# Designing a nanobody against a GIY-YIG nuclease family protein

Target, a GIY-YIG nuclease family protein from Paenibacillaceae: MSILRGALQAYAQSFRPMGVYQIRNVKNGKILVLGSMDLTGARNRLSFMQQSNLNSIHELQSDWKIYGGDSFVFEELDLIKPREETMNDSSELNEYQQEVDALLELWIEKLEPFGDKGYNKPKRK

Starting nanobody, numbered sequentially along its chain: DVQLVESGGGLVQPGGSLRLSCAASGFTISDVEMGWFRQAPGKEREFIGSISGPIVTTFYAVSEKGRFTISRDNSKNTLYLQMNSLRPEDTAVYYCAALVSIGGQNTLYWGQGTLVTVSS

Structure prediction before any mutation:
């Protein structure tokens, strides 16, 4: 075992990207834009739903029935890397959640994933 | 080898409670997407809820939120489903499932199931 391999394993265990992703329906081009504190977990959640063929994302329910789960793909849009000095402090996690939420709002404004373009629901005033 | 074994099913009266266990072997559950499903006689298998990630996140079917709670004990490598306020409509075979990465490939594994019967 090399020192480099051990260092890469420790880095992977200490680093999980946060950010914004979309689930895109390749049959009709519609997107659902979401934020996550754990993009690796979000990707795995989609794979879990596809392999079980049991969708738990309400916004996708109708098109999941029509096109099947394999029509949906996971795409990262933007990342927030954890700051190395504090990663699991509860106040730091709250700050990261606010950053993810803000980034998500910017991406939703940019992409306008509503109506015939996507699955997101427009914000009410 | 990956193995999931459910236990804790049985006969329970309406309004009662039951805790199901899913003992995992062949992988460590702490970073793995796992979930609970059920299949009532003559019906398709349905999703109950799931748990994922080292930052624990749970997701529930809307109809089951508030009555069912998913948790895990990493020291026992075991997933749990706590079911409260049980109704006859909850009668089903309950399954756990895990999406396990082996050699860079995610594969969905299922347990054999445990029967829950809710009857007066």
């Amino acid at each position: 075992m090399s020192i480099l391999r051990g260092a890469l394993q420790a880095y992977a265990q200490s680093f999980r990207p946060m950010g914004v992703y979309q689930i895109r329906n390749v049959k009709n081009g519609k997107i659902l834009v979401l934020g996550s504190m754990d993009l690796t977990g979000a990707r795995n959640r989609l794979s879990f739903m596809q392999q079980s063929n049991l969708n738990s994302i309400h916004e996708l329910q109708s098109d999941w029935k029509i096109y099947g789960g394999d029509s949906f793909v996971f795409e990262e849009l933007d990342l927030i890397k954890p700051r190395e000095e504090t990663m699991n402090d509860s106040s730091e996690l709250n700050e990261y959640q606010q950053e993810v939420d803000a980034l998500l709002e910017l991406w939703i404004e940019k992409l306008e994933p509503f109506g015939d373009k996507g699955y997101n629901k427009p914000k009410r005033k | 080898d990956v193995q999931l074994v459910e236990s804790g099913g049985g006969l329970v009266q309406p309004g009662g409670s039951l805790r199901l266990s899913c003992a995992a072997s062949g992988f460590t559950i702490s970073d793995v997407e796992m979930g609970w499903f059920r299949q009532a006689p003559g019906k398709e298998r349905e999703f109950i809820g799931s748990i994922s990630g080292p930052i624990v996140t749970t997701f529930y079917a809307v109809s089951e939120k508030g009555r069912f709670t998913i948790s895990r004990d990493n020291s026992k490598n075991t997933l749990y489903l706590q079911m409260n306020s049980l109704r006859p409509e909850d009668t089903a075979v309950y399954y756990c499932a895990a999406l396990v990465s082996i050699g860079g490939q995610n594969t969905l594994y299922w347990g054999q199931g445990t029967l829950v019967t809710v009857s007066s």

Every structure and outcome here is a model's prediction, untested by experiment.

## The binder's loops around target F48 and R16

Q: Is binding preserved in the F59W/L108N mutant of the nanobody?

A: No, predicted binding is reduced, so the starting sequence remains the template, meaning the best design so far. F59 in CDR2 rests against target R45, while L108 in CDR3 covers target F48, Q51 and S52. The mutant cannot be placed reliably. Polar asparagine may suit that aromatic patch poorly, but either mutation could be responsible.

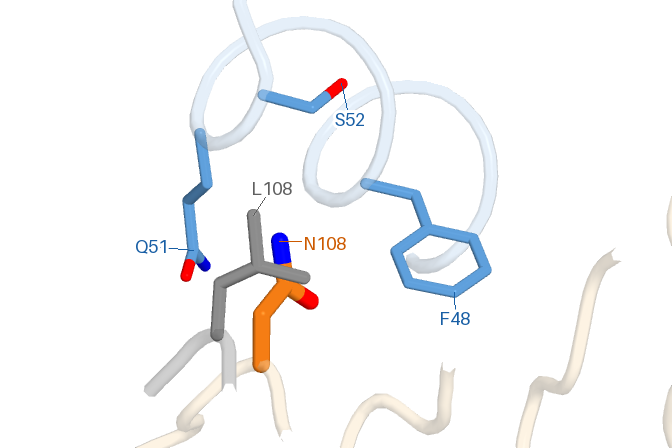
L108N beside target F48, Q51 and S52, with the old side chain gray, the new one orange and target residues blue. Only one of the repeated predictions is pictured each time, with dashes for its possible hydrogen bonds; the discussion ignores those that don't recur across predictions.

Q: Is the S50N/T107N mutant going to bind worse?

A: Yes, it is predicted to. Binder S50 only grazes target F48, as T107 does target Q51. With no dependable structure for the mutant, these faint contacts leave the loss unexplained.

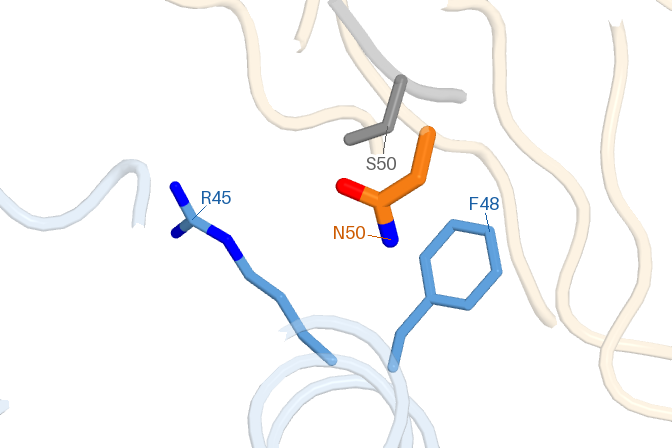
S50N near target R45 and F48.

Q: How does M34V/L99I bind compared with the template?

A: It is expected to bind more weakly. Binder M34 hardly reaches target F48, whereas L99 lies against target N44, S47 and F48. Isoleucine branches closer to the backbone and may fit this helix less well, though the mutant's placement is uncertain and M34V may contribute.

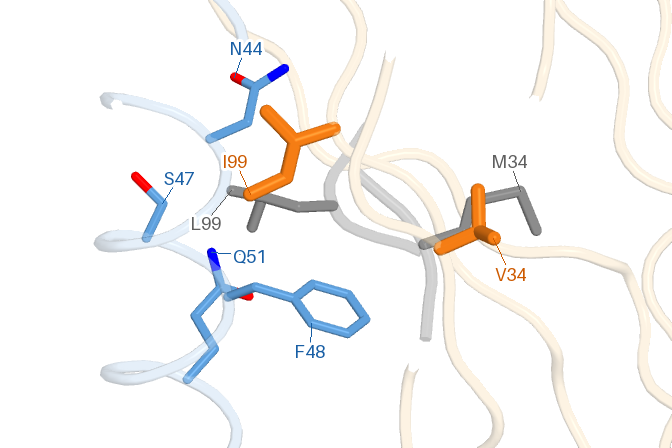
L99I and M34V with target N44, S47, F48 and Q51.

Q: Would G53R/T107N disrupt binding?

A: Yes, modelled binding suffers. Binder G53 and T107 just brush target D38 and Q51, respectively, and no convincing complex forms after the change. Arginine might pair with aspartate, but its bulk could strain a loop built around glycine. T107N, also present in an earlier weaker mutant, is another suspect.

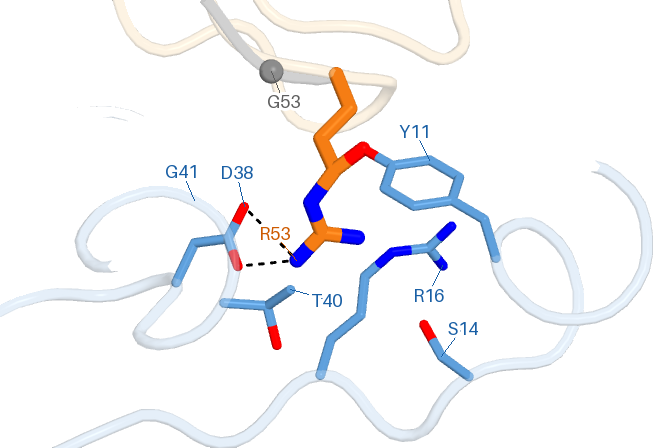
G53R near target R16, D38, T40 and G41.

Q: Is binding preserved in P54F/I102V?

A: Yes, it is essentially preserved in the prediction, and the template stays. Binder position 54 trades contact with target R16 for target Y11, while binder D31 gains a salt bridge to that arginine. These changes may offset one another. Neither residue at binder position 102 makes a lasting contact.

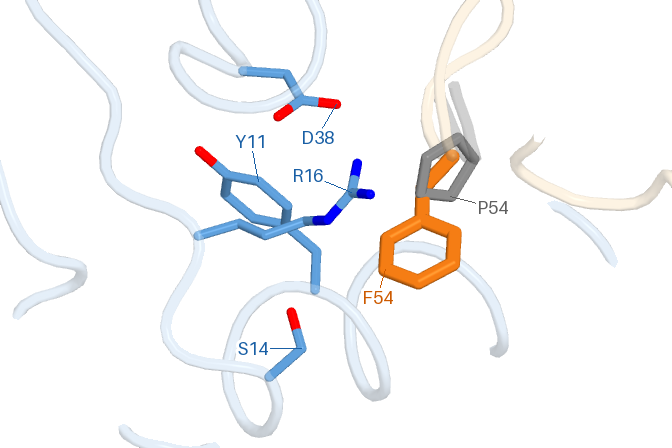
P54F among target Y11, S14, R16 and D38.

Q: Is M34V/T107Y going to bind worse?

A: Yes, computed binding is worse. Binder M34 and T107 only skim target F48 and Q51, and the mutant has no trustworthy placement. Both mutants carrying M34V fare worse, possibly because this position usually supports the nanobody's core, but the mutation is never tested alone.

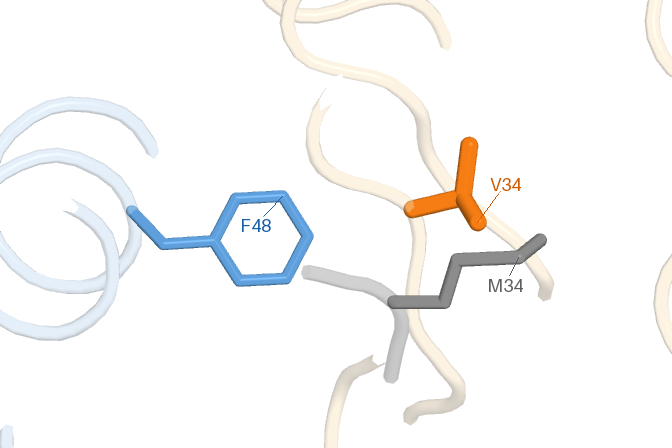
M34V near target F48.

## CDR3 and CDR1 along the target helix

Q: How does N106Q bind compared with the template?

A: It is predicted to bind more tightly and becomes the template. Binder N106 makes a backbone hydrogen bond with target Q51, whereas Q106 hydrogen-bonds to target N44. Glutamine carries the same amide on a chain one carbon longer, which probably brings that partner within reach.

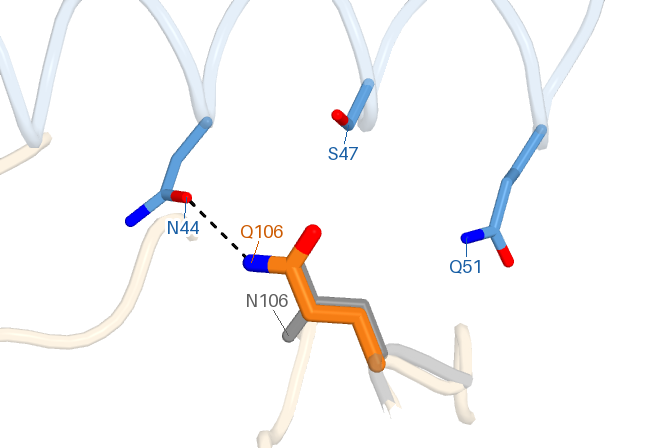
N106Q beside target N44, S47 and Q51.

Q: Would I29V/E33Y disrupt binding?

A: No, the pair enhances predicted binding, and both mutations join the template. Binder Y33 meets the same target residues as E33: N44, R45 and F48. Its ring plausibly offers a broader surface to the arginine and phenylalanine. Binder position 29 has no steady contact before or after, while binder I55 newly settles against target R16 and D38. Tyrosine is the likelier cause, although its effect is not isolated.

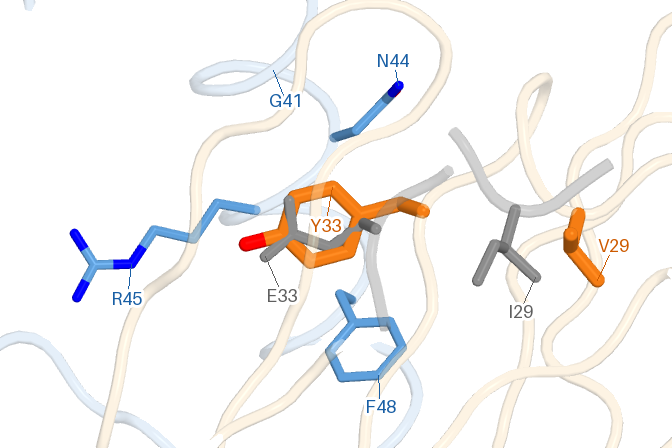
E33Y and I29V with target G41, N44, R45 and F48.

## CDR2 at target D38, and CDR3 at target Q51

Q: Is binding preserved in I55L/V56A?

A: It is preserved and greatly improved in the model, making this the new template. Binder L55 keeps isoleucine's contacts with target R16 and D38, and position 56 still has no steady partner. The visible gain is nearby, where binder S52 and T57 now hydrogen-bond to target D38. Together, the mutations may let CDR2 sit with these hydroxyls facing the carboxylate.

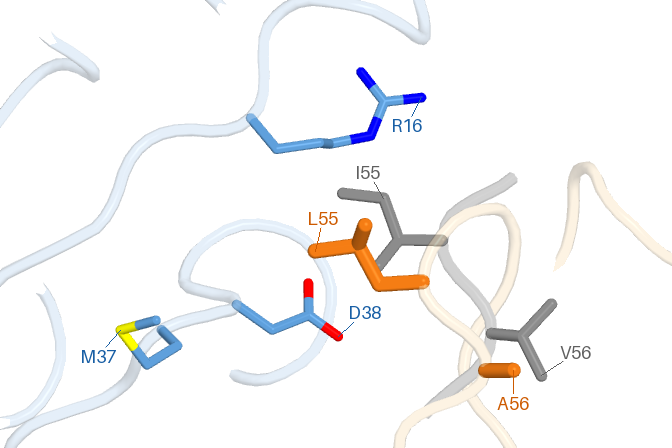
I55L and V56A near target R16, M37 and D38.

Q: Is P54S/L55I going to bind worse?

A: Yes, weaker binding is predicted. Binder I55 still touches target R16 and D38, but binder T57 loses its hydrogen bond to that aspartate. Neither P54 nor S54 engages the target consistently. This fits the idea that leucine helps position the loop, although removing proline could also loosen it.

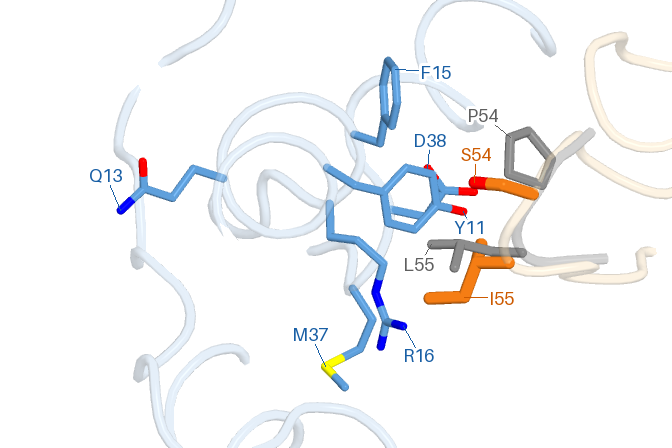
L55I and P54S near target F15, R16, M37 and D38.

Q: How does L55M/L108Q bind compared with the template?

A: It is modelled to bind far more weakly. The binder shifts, and M55 meets target M37 and M87 instead of R16 and D38. Binder Q108 remains against target F48, Q51 and S52 but lacks the backbone hydrogen bond to Q51.

Elsewhere, binder T57 loses its hydrogen bond to target D38, binder F37 leaves target S52, and binder L99 leaves target S47. New contacts from binder W110 to target F48 and L54 apparently cannot compensate. One or both leucines seem to help hold the binder in place.

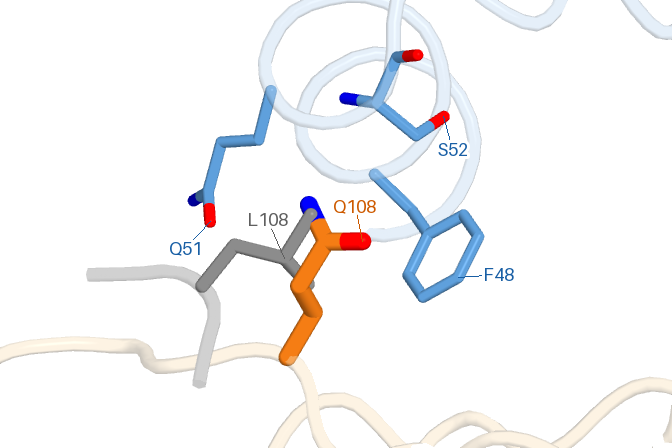
L108Q against target F48, Q51 and S52.

Q: Would P54A/L108I disrupt binding?

A: No, predicted binding looks undisturbed, and the template is unchanged. Binder I108 retains the contacts with target F48, Q51 and S52, including the backbone hydrogen bond. A similarly sized hydrophobic side chain therefore seems sufficient here. Binder A54, like proline, has no stable contact.

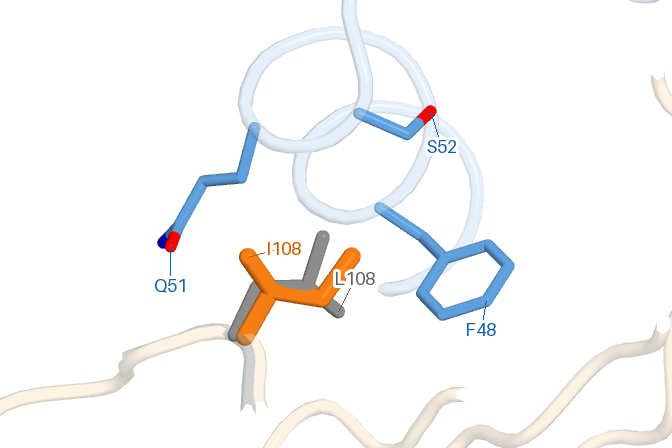
L108I against target F48, Q51 and S52.

Q: Is binding preserved in P54I?

A: Yes, computed binding is essentially the same, so the template keeps proline. Binder P54 has no persistent partner, and isoleucine only brushes target F15, probably too lightly to matter.

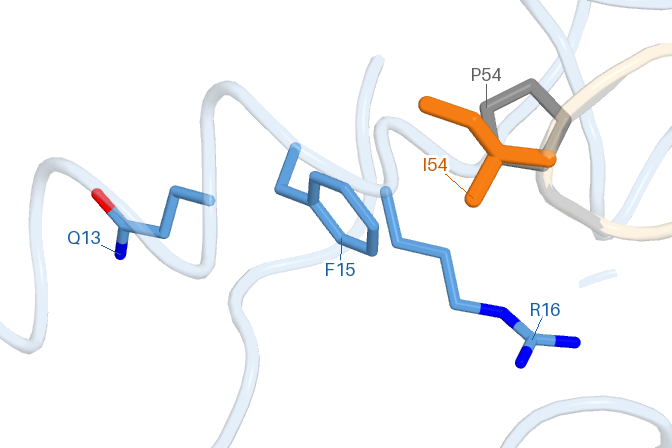
P54I near target Q13, F15 and R16.

## Across the target's helix and adjoining loop

Q: Is Y33E/Q106N going to bind worse?

A: Yes, far worse by prediction. The reversions remove binder Y33's ring from target N44, R45 and F48, and shorten Q106, which hydrogen-bonds to target N44 and, in this template, also has a backbone bond with target Q51. The loss agrees with the earlier gains at these positions. The contacts do not explain why this mutant cannot be placed reliably when the starting design could.

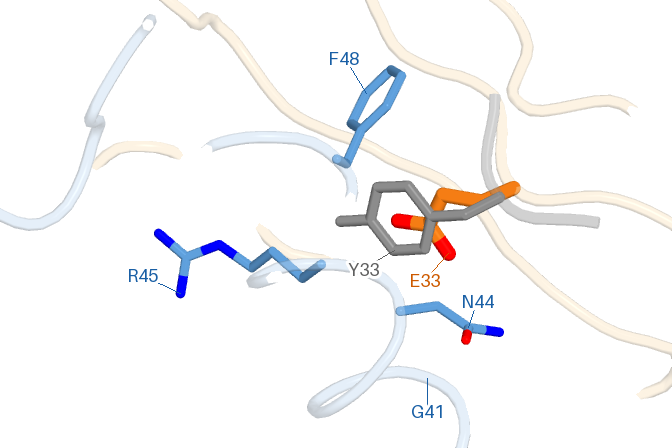
Y33E beside target G41, N44, R45 and F48.

Q: How does T57I bind compared with the template?

A: It is expected to bind more weakly. Binder T57 both nestles against target D38 and hydrogen-bonds to it, whereas isoleucine has no hydroxyl and scarcely meets it. Binder L55 also loses contact with target R16. As a lone mutation, this is good evidence that the aspartate favors a polar partner here.

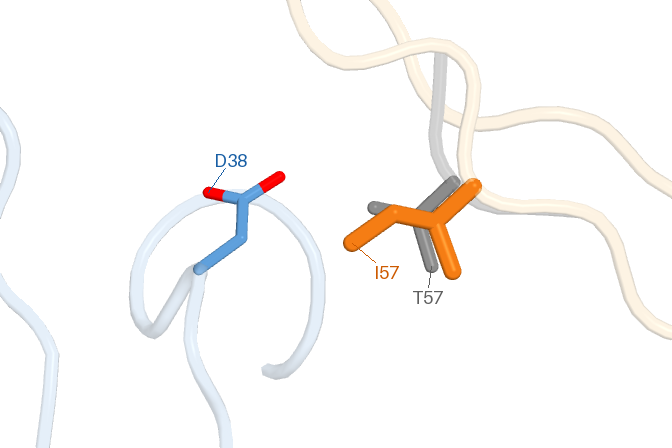
T57I beside target D38.

Q: Would Y33M/L55Q disrupt binding?

A: Yes, predicted binding is severely disrupted. Binder M33 keeps tyrosine's partners and adds target G41, while binder Q55 keeps leucine's and adds a hydrogen bond to target R16. However, binder A97 loses contact with target F48. The contacts alone hardly explain so large a drop. The flexible replacements may fit less snugly, and partly burying glutamine's amide may cost more than its bond repays.

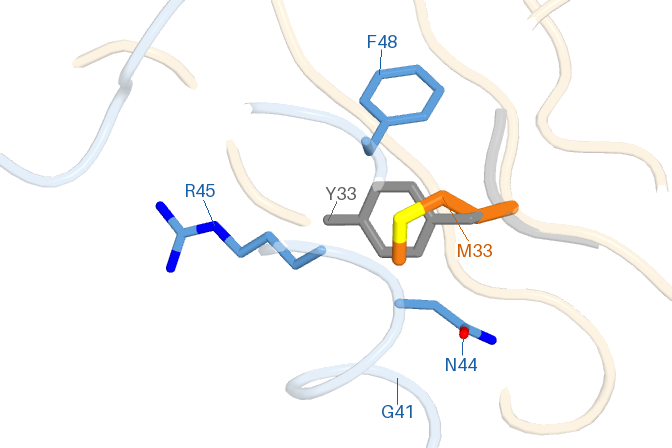
Y33M beside target G41, N44, R45 and F48.

Q: Is binding preserved in A97V/L108E?

A: No, it is sharply reduced in the model. Binder A97 and L108 both lie against target F48 in the template, and the mutant finds no reliable arrangement. Valine may crowd the ring, while glutamate would put a charge beside it. Their separate effects are unknown.

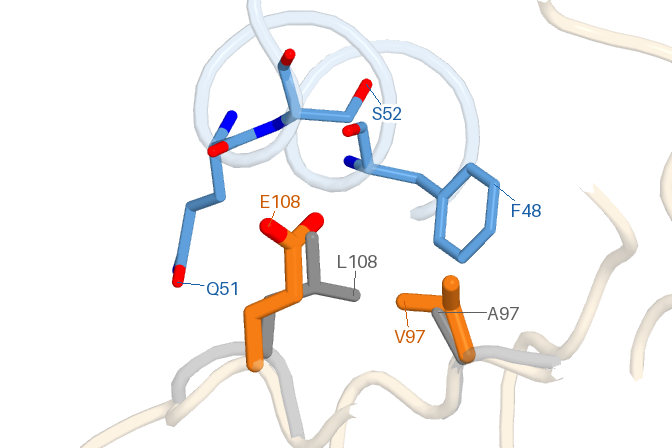
L108E and A97V, overlaid on the template's pose, with target F48, Q51 and S52.

## What this target wants from a binder

The best design carries I29V, E33Y, I55L, V56A and N106Q, and is predicted to bind far better than the start, with a confidently modelled interface.

Final sequence: DVQLVESGGGLVQPGGSLRLSCAASGFTVSDVYMGWFRQAPGKEREFIGSISGPLATTFYAVSEKGRFTISRDNSKNTLYLQMNSLRPEDTAVYYCAALVSIGGQQTLYWGQGTLVTVSS

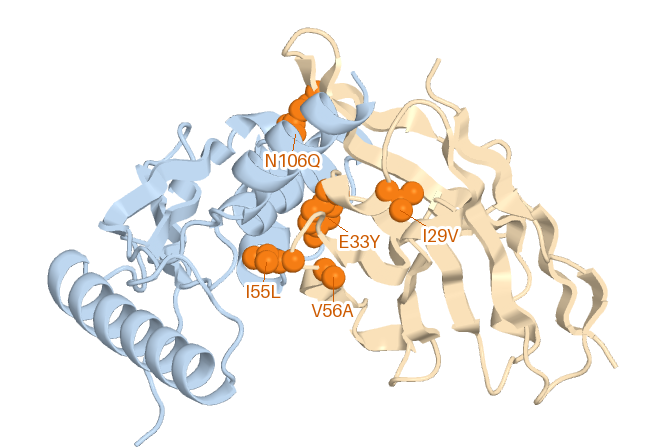
The whole final complex, with the target pale blue, the binder pale orange and side chains that differ from the start as orange spheres.

The predictions favor a largely nonpolar surround for target F48: an aromatic Y33, a small A97, L99, and leucine or isoleucine at binder position 108. Along the same helix, they favor Q106 reaching target N44, with F59 remaining against target R45. The binder's framework residues F37, R45, F47 and W110 extend the interface over target S52, L54 and S56, though no mutant tests them.

At target R16 and D38, the predictions favor binder L55, introduced together with A56, and hydroxyls at binder S52 and T57 to bond with the aspartate. Binder position 54 tolerates several nonpolar side chains without benefit. The models argue against removing the hydroxyl at 57 and, less certainly because the mutations come in pairs, against polar or charged residues at 108 and replacements for Y33 or L55.